Substitutions in a minibinder against a DUF4156 domain-containing protein

The target is a DUF4156 domain-containing protein from Gammaproteobacteria.

Target sequence: MRIYLSFCTALVLLSGCDAAEPVMVYESRNALQCETTGISPADSVAKLAAENIEVTETYCGRRTGVVYPAACGMGTGTILIHQIAEAELVTARNIGFQEVSELVDLDAGTGYEFVDCEDE

Starting binder sequence: MTPEEVKEKFKKRLEEKLGITFEEINVRPIKTASGRDLWAIQLLSENEYGVILGPRDKKGPPEVEVLMGDKEIKRKIKELAEEFVEEEILA

Computed backbone of the complex, before any changes:
Amino acid sequence: MRIYLSFCTALVLLSGCDAAEPVMVYESRNALQCETTGISPADSVAKLAAENIEVTETYCGRRTGVVYPAACGMGTGTILIHQIAEAELVTARNIGFQEVSELVDLDAGTGYEFVDCEDE
Amino acid sequence: MTPEEVKEKFKKRLEEKLGITFEEINVRPIKTASGRDLWAIQLLSENEYGVILGPRDKKGPPEVEVLMGDKEIKRKIKELAEEFVEEEILA
């Protein structure tokens, strides 16, 4: 039987047409008003890097449609968004990341938006 | 370019080629964690698409990503956005 090691087409075809597409995963920044901006982009990247997941870019975002009262100690809804290969998604989920698309609920009117990453 | 210029030109390109009328198009300049200046564009129709493209400062290679929505339409949007970046953003 011809071995598909050099051809990986049977396995690659199951994922090959989609394998070039990146995905965006997020975690909460855990920022609190007046108190902390939360974890840094670099620290969030390091979590993925510890699992040998390459992050090609990190974006800053904010959840929308969720109310955060204007008070010290309350959350801000800020998130860190990482572009990774789709093949890494399961591993990223195992360590606490989820796809940003999971934040979007058109019926509830919730979602997310990109914002500037402040270097601080 | 201004966000309004980006919006009008990108909208025109997409609607002419895709035949889709977008109910809402929002354009925002953003800076990534690595310091890259990009445009973040939200497209609303039957589905929501996120488009990230640039660089806004014309320094470095073209960058385009398209998020969410129908896979076939997403791919077409990416092709048009790549053309848009080369022809309008980086030109």

Every structure and binding outcome described here is a computational prediction, not a measurement.

(1) The first step changes G to S at binder position 69, a loop site with no stable target contact. For this substitution, predicted binding is about steady. Serine also makes no lasting contact, which may explain the indifference, although binder M68 loses its packing on target Y112. The starting design remains the parent sequence.

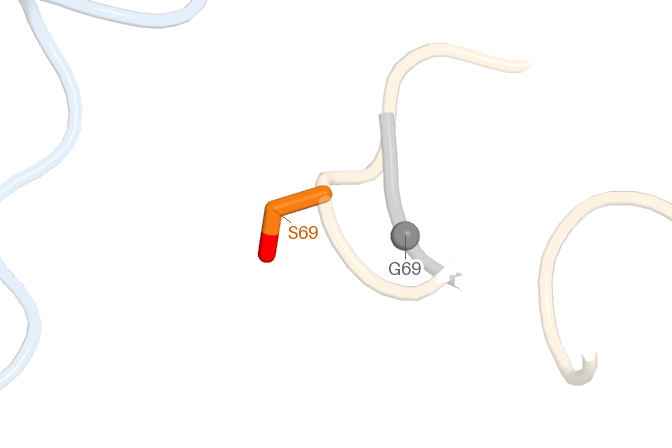
G to S at position 69, with the old residue gray and the new orange; target residues, otherwise blue, are too distant to appear. The close-ups each come from a single predicted structure, whose polar contacts are dashed; the discussion ignores those that don't recur across predictions.

(2) A to K at position 33 alters a loop residue that rests against target P41 and T58 and shares a backbone hydrogen bond with T58. The substitution is expected to lower affinity sharply. No reliable complex emerges, plausibly because the long, charged lysine does not fit where the backbones meet. It is discarded.

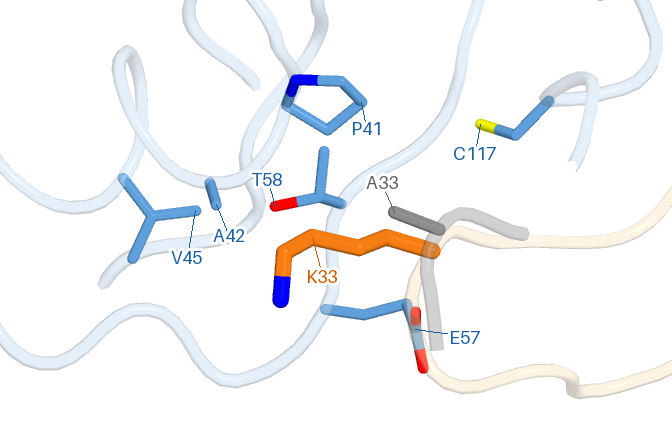
A to K at position 33, with target P41, A42, V45, E57, T58 and C117.

(3) This step combines K to S at position 31, L to M at 67 and M to Y at 68. The K31 backbone bonds to target D116 and C117, L67 touches target M24 and F114, and M68 touches target S101 and Y112. There is reason to expect binding that is neither stronger nor weaker. S31 keeps the backbone bonds, which apparently do not require lysine. M67 retains target F114, and Y68 meets target V104 and Y112. The parent sequence stands.

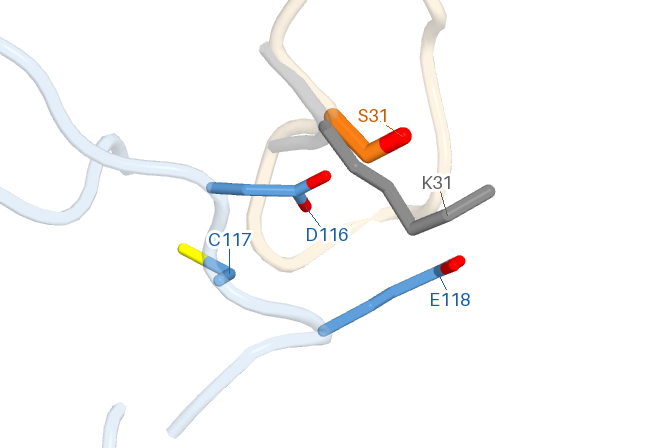
K to S at position 31, with target D116, C117 and E118.

(4) A to S at position 33 adds a hydroxyl to the side chain lying against target P41 and T58. Predicted binding is lower, and the binder cannot be placed with confidence. Serine is small, so polarity may matter here as well as size. Alanine stays.

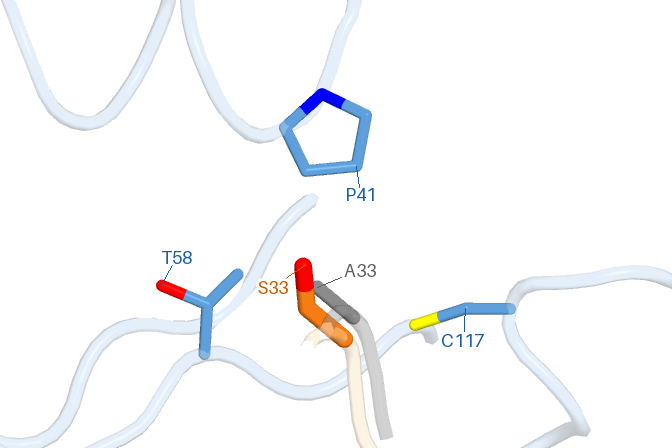
A to S at position 33, with target P41, T58 and C117.

(5) A to S at position 33, beside target P41 and T58, is paired with R to P at 56, a loop site without lasting target contact. The pair is expected to lower affinity and is dropped. The binding mode is again uncertain, and step 4 suggests that serine alone could account for this.

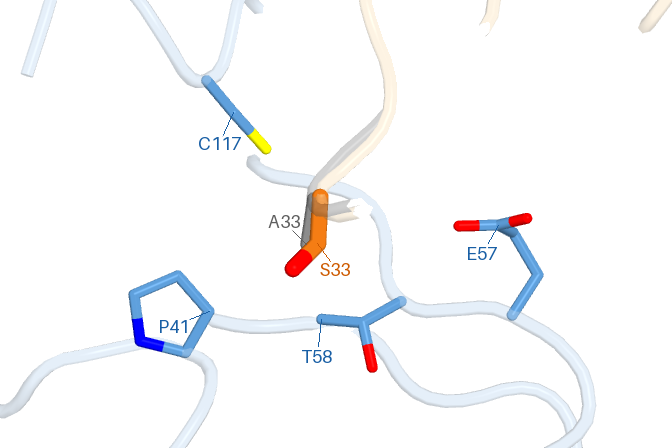
A to S at position 33, with target P41, E57, T58 and C117.

(6) E to Q at position 24, Y to H at 49 and P to E at 61 replace two strand residues and a loop residue, none in stable contact with the target. There is reason to expect stronger binding. The new residues make no stable contacts either, but binder Q42 gains a hydrogen bond to the target Y112 backbone and binder E48 settles against Y112. Binder I30 and M68 lose target V115 and Y112, respectively. The effect seems indirect and cannot be assigned to one substitution. All three enter the parent sequence.

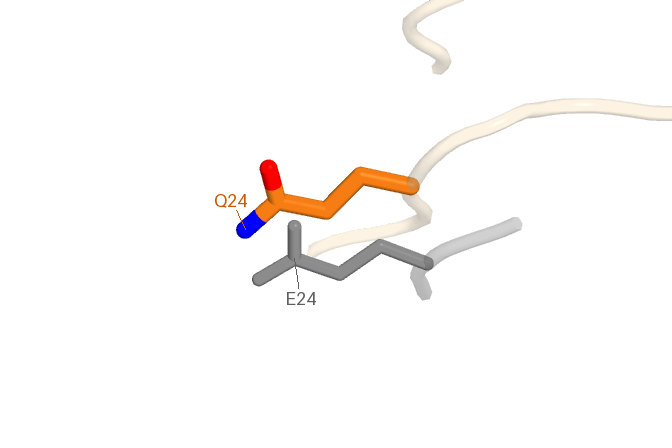
E to Q at position 24, with no target residue near enough to draw.

(7) The substitutions are R to F at position 28, S to K at 34 and S to L at 45. R28 hydrogen-bonds to the target F114 backbone, S34 bonds to target E57, and S45 grazes target L106. For this set, predicted binding is far lower, with no dependable placement of the binder. Phenylalanine cannot supply arginine's hydrogen bond, though any of the three changes could contribute. None is kept.

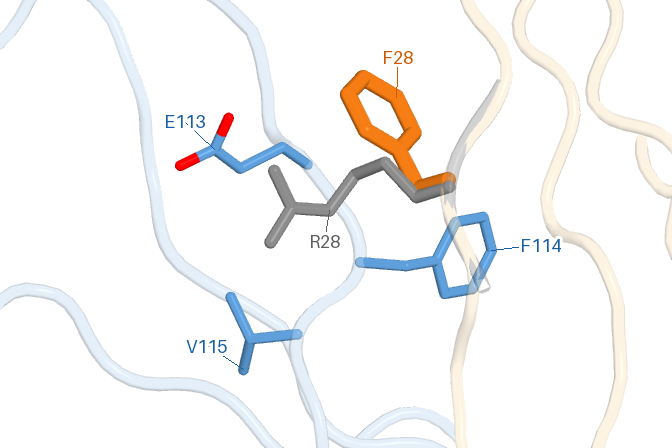
R to F at position 28, overlaid on the parent's pose, with target E113, F114 and V115.

(8) T to E at position 2 and I to L at 20 affect loop residues without persistent target contacts. Together they are expected to raise affinity. Neither new residue engages the target. Elsewhere, binder E23 gains target L106 and binder L67 gains target P22, while binder E65 leaves target Q83. These shifts offer no clear explanation. Both substitutions join the parent sequence.

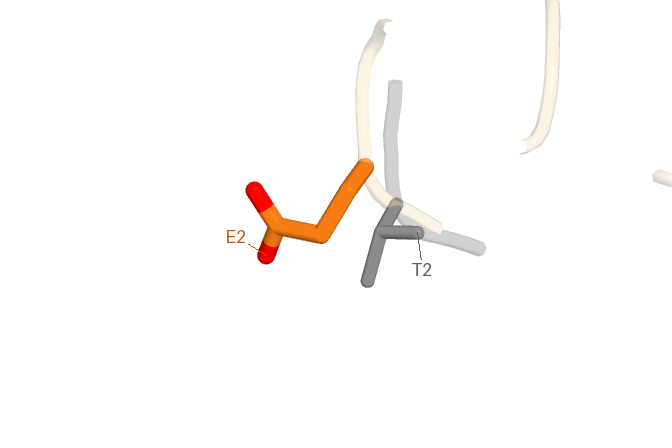
T to E at position 2, with no target residue within drawing range.

(9) Q to N at position 42 and I to V at 52 shorten two strand residues. Q42 bonds to the target Y112 backbone and lies against Y112 and F114, while I52 touches target M24 and Y59. There is reason to expect much weaker binding. The binder shifts, leaving N42 just brushing target E113 and V52 against target F114, and binder I30 loses target Y59. The shorter side chains probably cannot reach their former partners. Neither is retained.

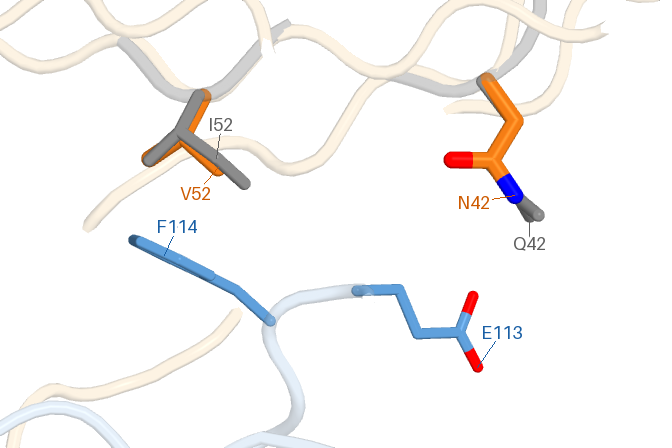
Q to N at position 42 and I to V at 52, with the parent overlaid on the variant's pose, beside target E113 and F114.

(10) Q to F at position 42 alone replaces the amide that bonds to target Y112 and also touches F114. Predicted binding is far lower. The ring still meets target Y112, but the hydrogen bond and F114 contact disappear, suggesting that aromatic packing cannot replace a well-placed polar group. Glutamine stays.

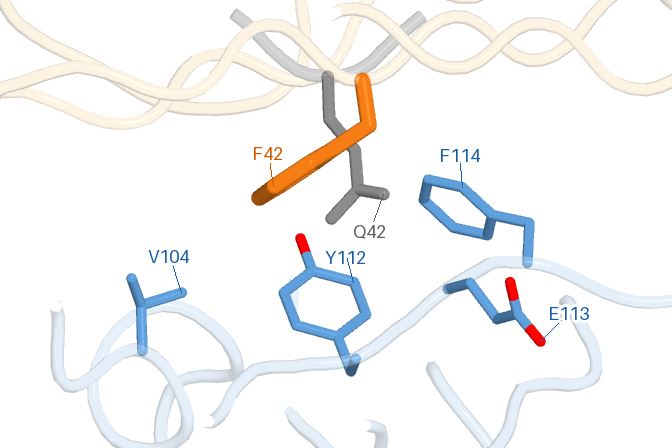
Q to F at position 42, with target V104, Y112, E113 and F114.

(11) E to F at position 23 and L to Q at 44 change two strand residues that lean on target L106. The pair is expected to lower affinity greatly. F23 has no stable contact and Q44 only skims L106, so poorer coverage of this hydrophobic target residue is a likely cause. The parent sequence is unchanged.

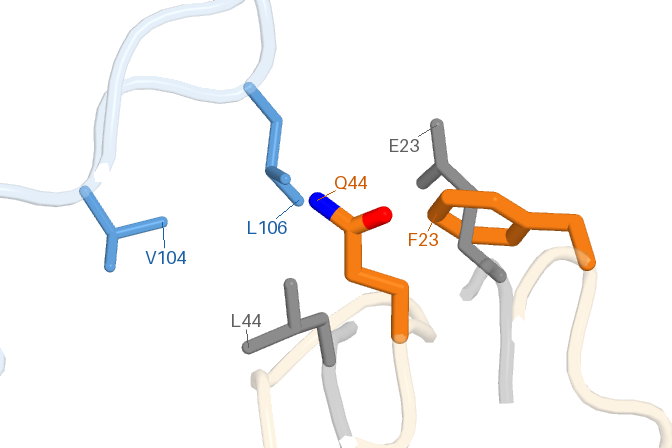
L to Q at position 44 and E to F at 23, with target V104 and L106.

(12) I to V at position 52 accompanies L to N at 67. I52 contacts target M24 and Y59, and L67 contacts target P22 and M24. There is reason to expect much weaker binding. The binder moves, V52 has no steady partner, and N67 lies against target Y112. Losing nonpolar bulk around target M24 may unseat the binder's sheet. Both are discarded.

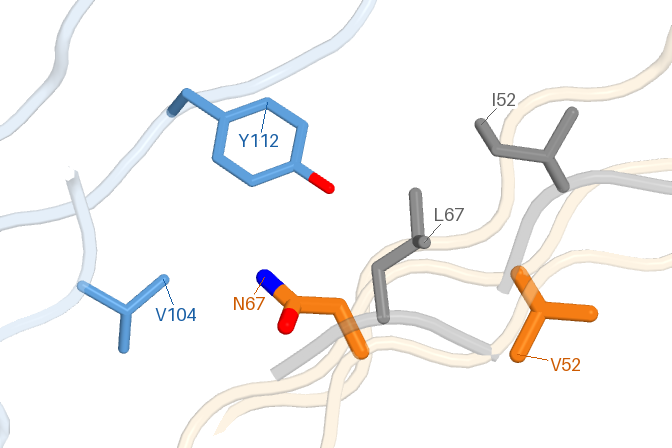
L to N at position 67 and I to V at 52, with the parent overlaid on the variant's pose, beside target V104 and Y112.

(13) S to D at position 34 changes a loop residue whose backbone and hydroxyl both bond to target E57. For this substitution, predicted binding is far lower. No reliable complex is obtained, probably because aspartate removes a hydrogen-bond donor and sets a negative charge beside the glutamate. Serine stays.

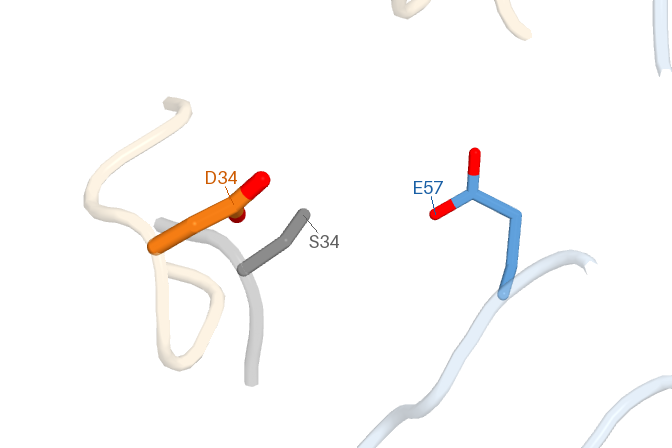
S to D at position 34, with target E57.

(14) This step makes I to V at position 30, K to N at 31 and T to R at 32. I30 touches target Y59 and F114, and the K31 backbone bonds to target D116 and C117. T32 bonds to target E57 and rests on Y59. The set is expected to lower affinity sharply and is dropped. The bound geometry is uncertain. Arginine may be too bulky despite its complementary charge, but its effect is not isolated.

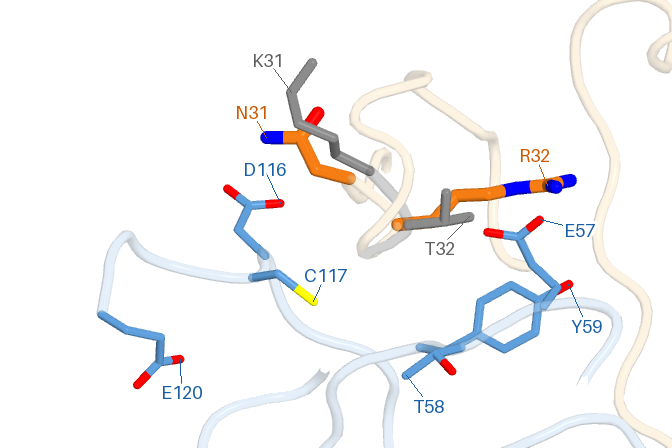
T to R at position 32 and K to N at 31, with target E57, T58, Y59, D116 and C117.

(15) The substitutions are R to E at position 28, E to M at 48 and K to E at 71. R28 forms a salt bridge with target E113 and bonds to the F114 backbone. E48 bonds to and touches target Y112, while helical K71 has no stable contact. There is reason to expect weaker binding. E28 and E71 hold no target partner, and M48 merely grazes target L106. Lost polar contacts and a like charge near target E113 are plausible causes. The parent sequence stands.

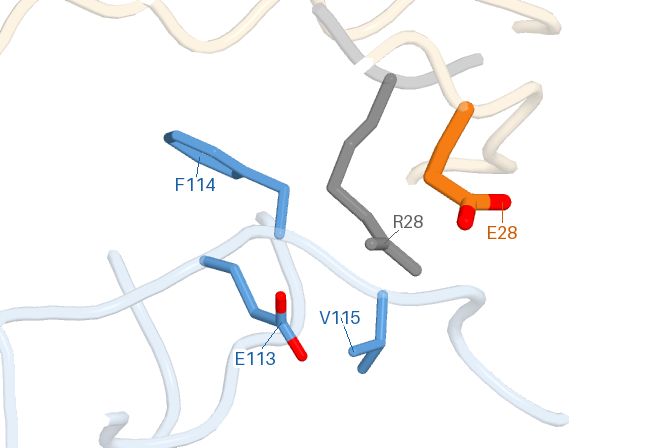
R to E at position 28, with target E113, F114 and V115.

(16) A to I at position 33, S to N at 34 and Q to Y at 42 replace residues that hydrogen-bond to target T58, E57 and Y112, respectively. Predicted binding is far lower, with no trustworthy bound arrangement. Each change enlarges a residue already found sensitive, so crowding may contribute at any of them. None is kept.

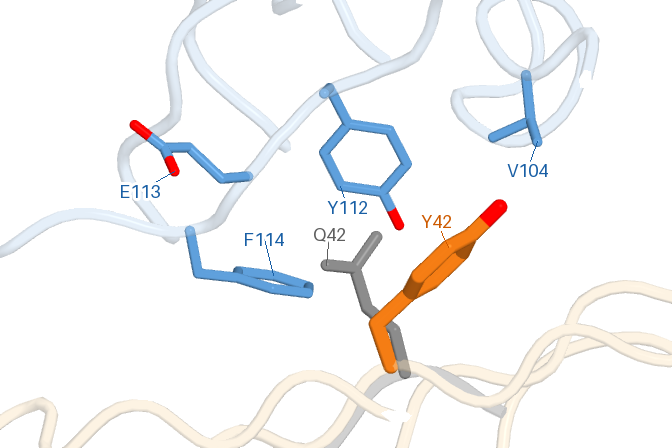
Q to Y at position 42, overlaid on the parent's pose, with target V104, Y112, E113 and F114.

(17) K to E at position 11 reverses the charge of a helix residue with no stable target contact. The substitution is expected to raise affinity. E11 does not engage the target either, but binder V51 gains target M24 and binder L67 gains target V23. The contacts do not reveal how the charge change brings this about. It is carried forward.

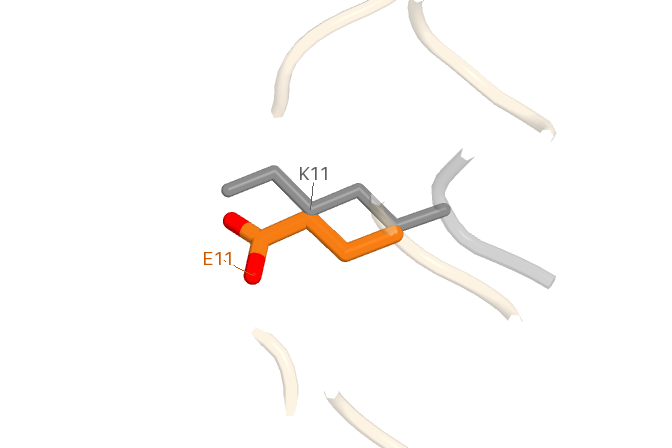
K to E at position 11, with no target residue close enough to show.

The best design is that of step 17, which is predicted to bind far better than the start. It carries T to E at position 2, K to E at 11, I to L at 20, E to Q at 24, Y to H at 49 and P to E at 61.

Final binder sequence: MEPEEVKEKFEKRLEEKLGLTFEQINVRPIKTASGRDLWAIQLLSENEHGVILGPRDKKGEPEVEVLMGDKEIKRKIKELAEEFVEEEILA

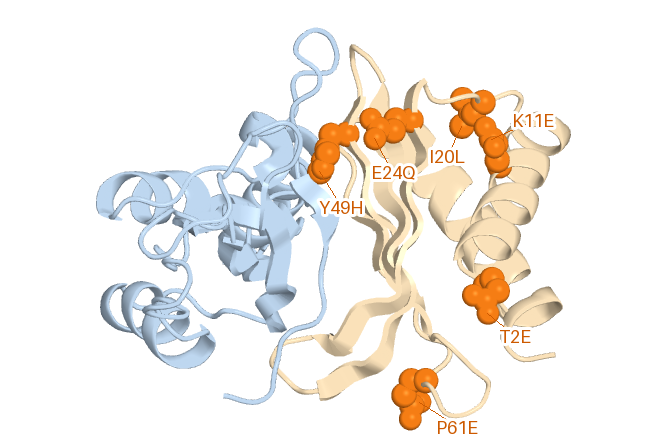
The final complex, with the target pale blue, the binder pale orange and side chains that differ from the start as orange spheres.

None of these residues touches the target steadily when introduced, so the predicted gains appear indirect. In the confidently modelled final complex, however, binder H49 lies against target S101 and hydrogen-bonds to Y112. Binder R36 and K74 also form salt bridges with target E57 and E21, respectively.

The predictions favor a binder whose backbone at positions 31 and 33 pairs with target C117 and T58, with a small nonpolar alanine at 33 and small hydroxyl side chains at 32 and 34 for target E57. They also favor arginine at 28 for target E113 and the F114 backbone, and glutamine at 42 for the target Y112 backbone. Nonpolar binder residues supply the surrounding packing: I30, A40 and L53 over target Y59 and F114, V51 and L67 around target M24, and L44 against target V104 and L106. The predictions argue most directly against a larger or polar residue at binder position 33, an acid at 34 and an aromatic ring at 42. On the less specific evidence of combined substitutions, they also disfavor losing arginine at 28, shortening isoleucine at 52 and placing polar residues at 44 or 67.